# Side-chain requirements of a helical minibinder against CtsR

The target is the transcriptional regulator CtsR from Proteinivoraceae: MSSLSNQIEKYIKSLLKMSSNNQVVIKRNELAFILSCVPSQINYVLQTRFTPERGFKVESQRGGGGYIRITKITPSAEETMRYLSDMLEKGISYNQCKDLVLRLQDEGIFTKREGKILIEITKAEVLGIPLPLRDRIRAEILKNALTSVIE

The starting design is a 66-residue minibinder: MSVEERRRAVLREFRREFRRARREIERRVRESGGRGVKEGKKELFDRLLELLAEALVKRAEIDAAA

The predicted pose of the binder on its target:
Amino acid sequence: MSSLSNQIEKYIKSLLKMSSNNQVVIKRNELAFILSCVPSQINYVLQTRFTPERGFKVESQRGGGGYIRITKITPSAEETMRYLSDMLEKGISYNQCKDLVLRLQDEGIFTKREGKILIEITKAEVLGIPLPLRDRIRAEILKNALTSVIE
Amino acid sequence: MSVEERRRAVLREFRREFRRARREIERRVRESGGRGVKEGKKELFDRLLELLAEALVKRAEIDAAA
Repeated sequence: MSSLSNQIEKYIKSLLKMSSNNQVVIKRNELAFILSCVPSQINYVLQTRFTPERGFKVESQRGGGGYIRITKITPSAEETMRYLSDMLEKGISYNQCKDLVLRLQDEGIFTKREGKILIEITKAEVLGIPLPLRDRIRAEILKNALTSVIE
Repeated sequence: MSVEERRRAVLREFRREFRRARREIERRVRESGGRGVKEGKKELFDRLLELLAEALVKRAEIDAAA
């Protein structure tokens, strides 16, 4: 992935951080000019790095001269609980598990050492069983890790 | 309070509330002679998810205001 995509992402996130309402509204052509890139690279970054899964909503008008509205979505406690419940009760993929473990490590729920262990021991090649049971067992491991680290 | 102190306080409250819930559920199971262990474990995990979700949202709100 090019460093230009990283620069575009960083710039947009800095604008969001400076905003008072977690929202940035800017013309696509203006953004392309500021970043010395073409509109198609802006579209690529928005489609791949500013997704609802990553906590963003992107609204745009058709055409290159229209406004882009980027909103950082802060989920409610109920939405967050439902998200965690779905993954931990129904089954969690390796990528979802790694992302959650790293997030909880960043939040201080897991230490860096605990996170490293969990990421390694939950790999598909370590569990060695087929889907869908593999994802269900991975979720059970993470549930038990969570209840165990809170002393 | 600083941002870091507020973030830590949320985490401390989360841990305290979970420990309190664990003690209460374990006491109830013990007082019933060990009946309801499975239901108690599920209740504890449901409480964990509730407390964790609240803590994550509070910490995200603290970060957004900073």

The site comprises helical stretches of CtsR around Ala77–Leu88, Arg103–Glu107 and Lys143–Thr147, with the loop residues Gly108, Ile109, Ile150 and Glu151. Binder helix 1 mainly faces the loops, and helix 2 the target helices. All mutations are in the binder, and residues numbered above 66 belong to the target. Structures and outcomes alike are computed rather than measured, so every effect on binding is a prediction.

## The Gly108 loop and Glu107

The first variant carries R15A, removing a helix 1 arginine that hydrogen-bonds to the Gly108 backbone and rests against Ile150. Binding is predicted to deteriorate, and the starting design remains the running best. Ala15 scarcely reaches Ile150, and binder Leu52 loses Ile109. The missing hydrogen bond and packing probably explain the cost.

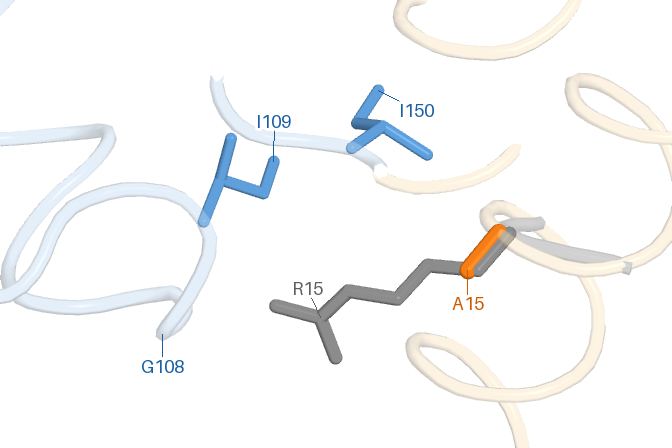
R15A beside target Gly108, Ile109 and Ile150, with the old side chain gray, the new one orange and target residues blue. Only one of the repeated predictions is pictured each time, with dashes for its possible hydrogen bonds; some don't hold up in repeat predictions, and the text doesn't count them.

R15A next appears with two helix 2 mutations: L48M, at a leucine touching Leu146 and Thr147, and R59L, at an arginine that meets Glu107 through packing, a salt bridge and a backbone hydrogen bond. Predicted engagement improves, and all three enter the running best. Ala15 now lies against Ile150, Met48 keeps the leucine's partners, and Leu59 packs against Glu107, whose backbone gains a hydrogen bond from binder Arg7. Since R15A alone is unfavorable, one or both of its companions presumably compensate.

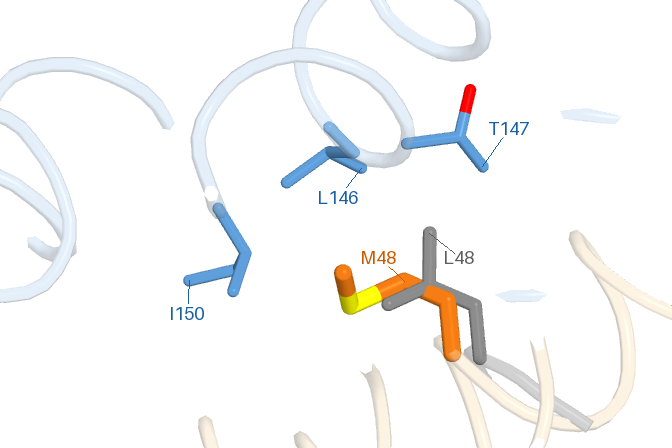
L48M beside target Leu146, Thr147 and Ile150.

L11N places an amide where a helix 1 leucine covers Gly108 and Ile109. If we introduce it, we expect much looser binding. Asn11 trades that packing for a hydrogen bond to the Glu107 backbone, while Arg7 loses its own, and binder Ala15 and Arg19 leave Ile150. A polar bond appears to be a poor substitute for nonpolar cover here.

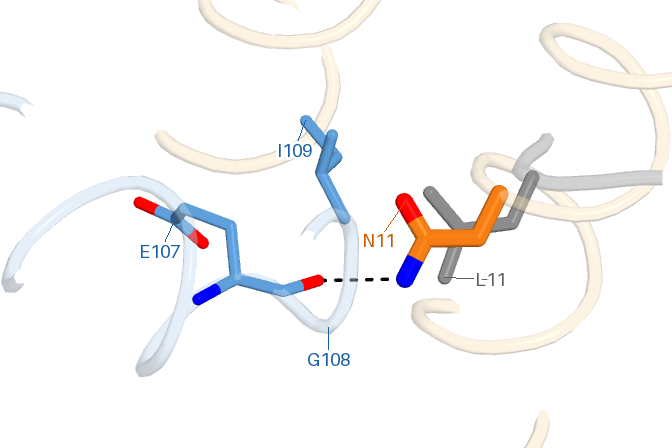
L11N beside target Glu107, Gly108 and Ile109.

L59A shortens the leucine lying against Glu107. With it, the modelled complex seems far more loosely bound. Ala59 only grazes the glutamate, and despite new packing elsewhere on helix 2, the same Arg7, Ala15 and Arg19 contacts disappear. Leucine's bulk may help seat both helices.

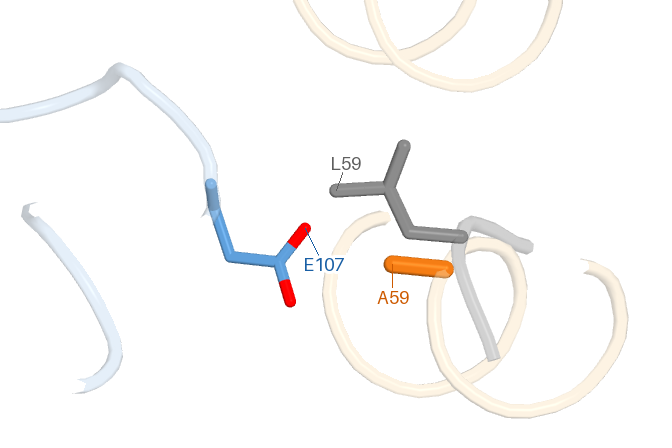
L59A beside target Glu107.

## Polar contacts along helix 1

R7M removes the salt bridge and hydrogen bond to Glu107, R22N replaces an arginine bonded to the Ile150 and Glu151 backbone, and L44F enlarges a helix 2 leucine that brushes Thr147. Of this triple variant and the running best, the better predicted binder is by far the running best. The variant has no reliable modelled placement, and the damage cannot be assigned to one mutation.

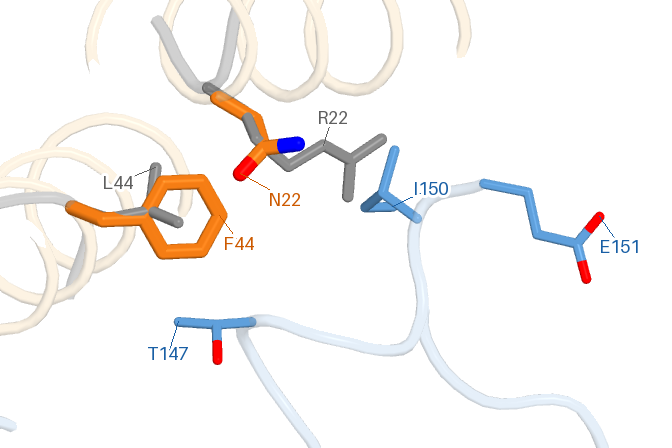
R22N and L44F near target Thr147, Ile150 and Glu151, with the variant superimposed on the earlier design's pose.

R7H changes only the arginine paired with Glu107. Relative to the running best, it greatly weakens the computed association, leaving the binding mode uncertain. Histidine, shorter and mostly neutral, probably cannot reproduce arginine's reach and charge.

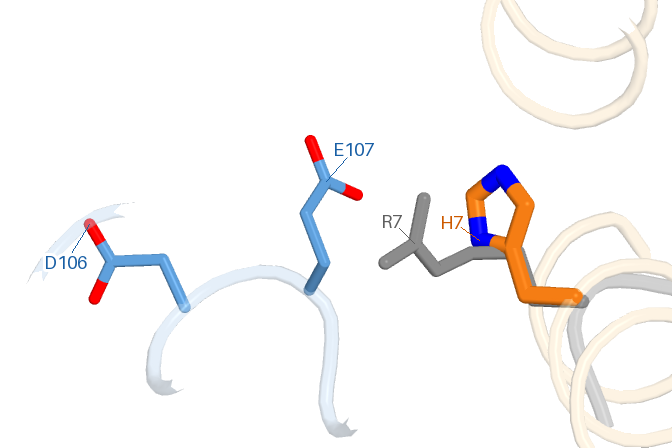
R7H near target Asp106 and Glu107, with the variant superimposed on the earlier design's pose.

## The surface around Leu88 and Lys143

F45L replaces a helix 2 ring that contacts Leu88, Lys143 and Thr147. For this variant, binding is predicted to improve, and it becomes the running best. Leu45 keeps Lys143 and Thr147, while binder Leu49 takes over Leu88. The smaller side chain may let the helix settle more comfortably.

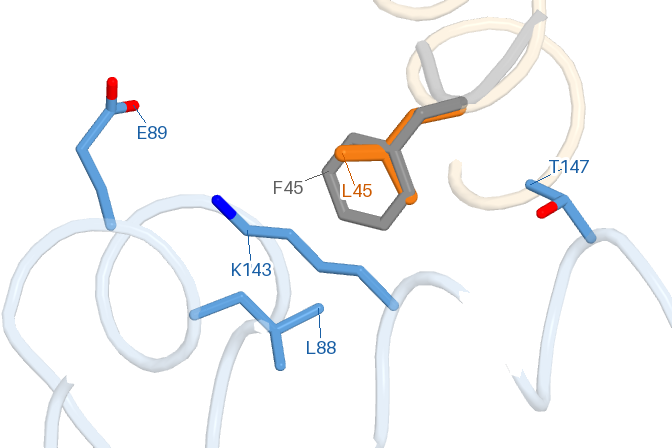
F45L beside target Leu88, Glu89, Lys143 and Thr147.

F14M, R19S and L49F together alter a phenylalanine on Ile109 and Ile150, an arginine on Ile150, and a leucine on Leu84, Ser85 and Leu88. The computed effect is sharply reduced engagement. Phe49 retains the leucine's partners, but Met14 keeps only Ile150 and Ser19 merely skims Glu151. Binder Leu11 loses Ile109, and Ala15 and Arg22 lose their Ile150 interactions. This suggests a loosened helix 1, although no single mutation is isolated.

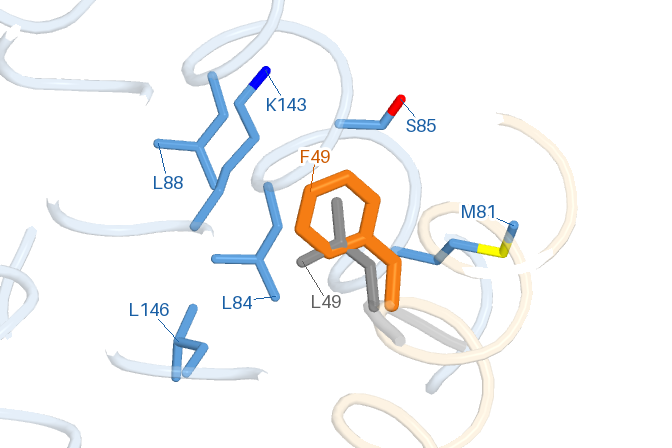
L49F among target Met81, Leu84, Ser85, Leu88, Lys143 and Leu146.

L45K puts a charge where leucine meets Lys143 and Thr147. On introducing it, we expect looser binding. Lys45 forms a salt bridge with Glu140 and still touches Lys143, but gives up Thr147; Leu49 also loses Ser85, and Arg7 its hydrogen bond. An ion pair apparently does not repay the lost packing.

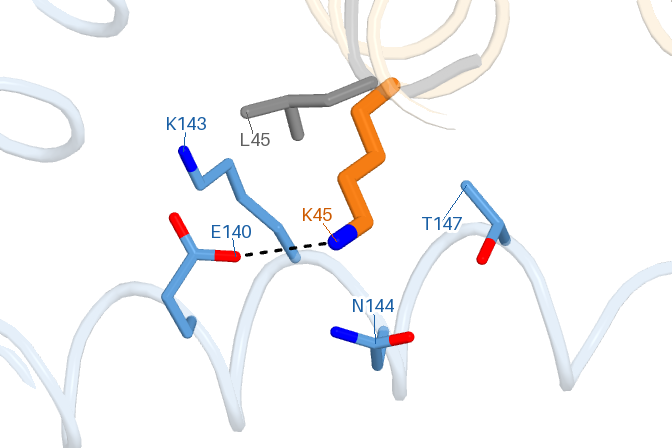
L45K beside target Glu140, Lys143, Asn144 and Thr147.

## From Glu107 to the Met81 helix

L59Q replaces the leucine against Glu107 with a polar residue of similar size. The modelled complex seems more loosely bound. Gln59 hydrogen-bonds to the Glu107 backbone as Arg7 ceases to, echoing the starting arrangement with Arg59. A sizeable nonpolar residue may suit this position because it packs without competing for that backbone.

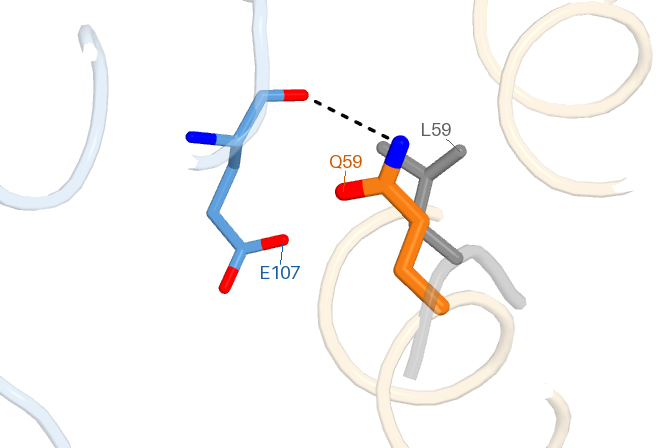
L59Q beside target Glu107.

E50I exchanges a helix 2 glutamate resting on Met81 for a hydrophobic residue. Between the running best and this variant, the prediction strongly favors the running best. Ile50 still touches Met81 and binder Leu52 gains Leu146, but Ala15 and Arg19 leave Ile150. The local contacts do not explain so large a loss.

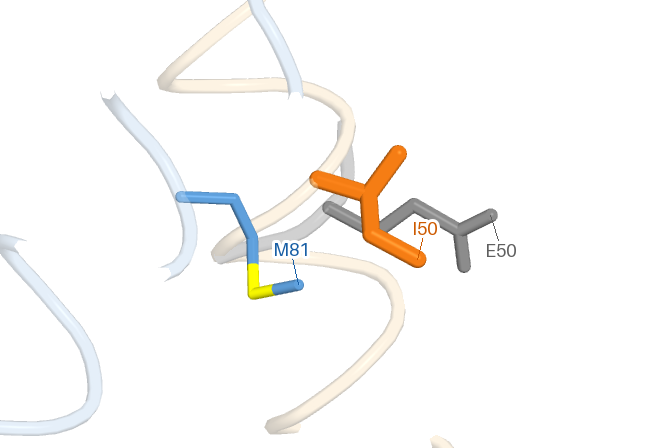
E50I beside target Met81.

F14Y, A15I and L49F together enlarge the ring on Ile109 and Ile150, the alanine on Ile150, and the leucine on Leu84, Ser85 and Leu88. They greatly weaken the predicted association relative to the running best. No dependable complex emerges, so crowding is only a conjecture. L49F occurs in both unfavorable combinations that alter Phe14, but never alone.

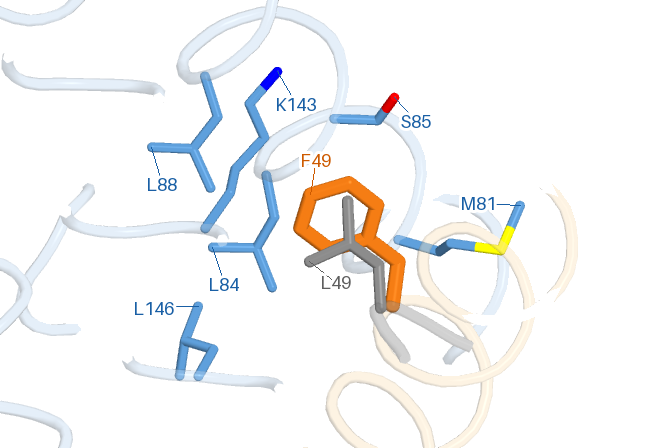
L49F near target Met81, Leu84, Ser85, Leu88, Lys143 and Leu146.

A53R puts a long, charged side chain where a helix 2 alanine nestles among Ala77, Thr80 and Met81. Binding of this variant is predicted to deteriorate severely, and its position on the target is unresolved. The helices probably approach too closely here to admit arginine.

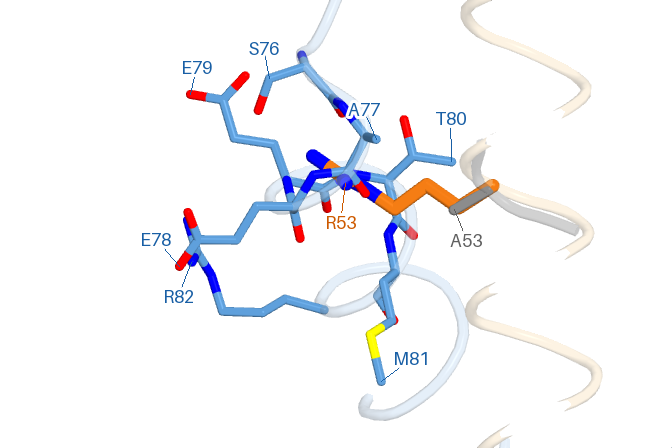
A53R beside the target segment Ser76–Arg82, including Ala77, Thr80 and Met81.

## The edges near Thr147 and Arg103

R22Y replaces the helix 1 arginine that bonds to the Ile150 and Glu151 backbone. Predicted engagement falls far below that of the running best. Tyr22 finds no lasting partner, and although Met48 gains Ile150, Leu11 loses Ile109 while Ala15 and Arg19 lose Ile150. Arginine's hydrogen bonds probably hold the target's C-terminus against helix 1.

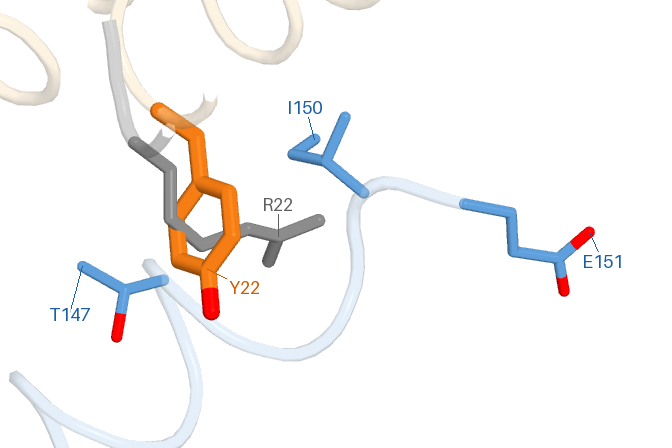
R22Y beside target Thr147, Ile150 and Glu151.

L44Y enlarges a leucine that, in the running best, lies against Thr147. If we make this change, we expect much looser binding. The variant cannot be placed with confidence, so contacts offer no explanation, though the phenol ring may be too bulky.

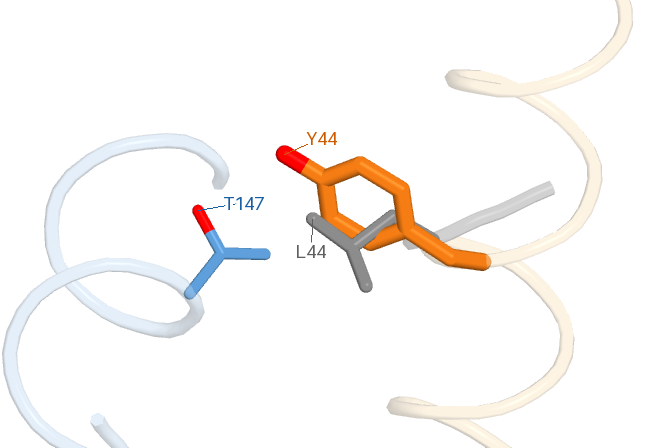
L44Y beside target Thr147.

L56F substitutes a ring for the helix 2 leucine on Leu104. With it, the computed complex seems less tightly bound. Phe56 keeps Leu104 and adds Arg103 and Glu107, but neighboring Leu52 loses Leu84. The ring may gain its contacts at the expense of central packing.

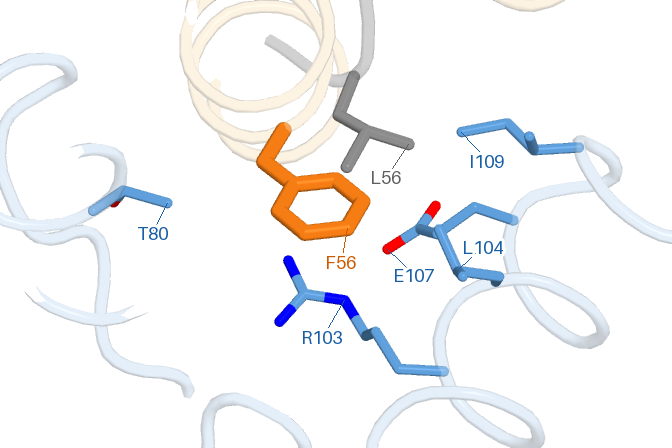
L56F among target Thr80, Arg103, Leu104, Glu107 and Ile109.

## The interface as a whole

The best design carries R15A, F45L, L48M and R59L: MSVEERRRAVLREFAREFRRARREIERRVRESGGRGVKEGKKELLDRMLELLAEALVKLAEIDAAA

Its interface is modelled with confidence, and it is predicted to bind far better than the starting design.

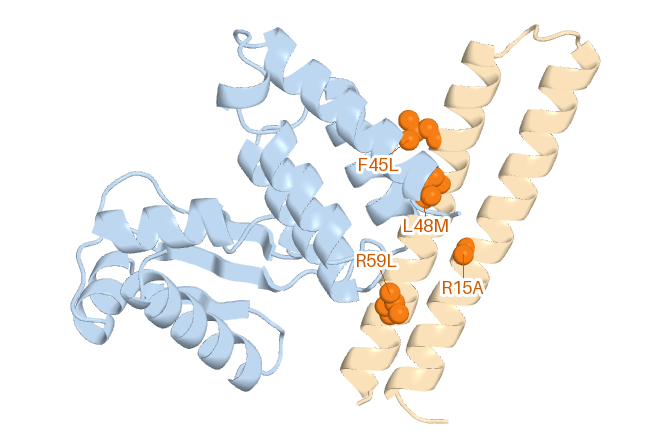
The final complex, with the target pale blue, the binder pale orange and side chains that differ from the start as orange spheres.

The predictions favor a nonpolar face on helix 1, with Leu11, Phe14 and Phe18 covering target Ile109, Thr147 and Ile150, flanked by arginines. Arg7 pairs with Glu107, and Arg22 holds the C-terminal backbone. Histidine at 7, asparagine at 11 and tyrosine at 22 are each strongly disfavored.

On helix 2, they favor leucine at 44, 45, 56 and 59, a small residue at 53, and glutamate over isoleucine at 50. Met48, Leu49 and Leu52 complete the modelled core, although Met48, like Ala15, is supported only in combination. The changes to avoid on this helix are aromatic rings in place of leucine, a long side chain at 53, and polar groups at 45 or 59, even where they offer a new salt bridge or hydrogen bond.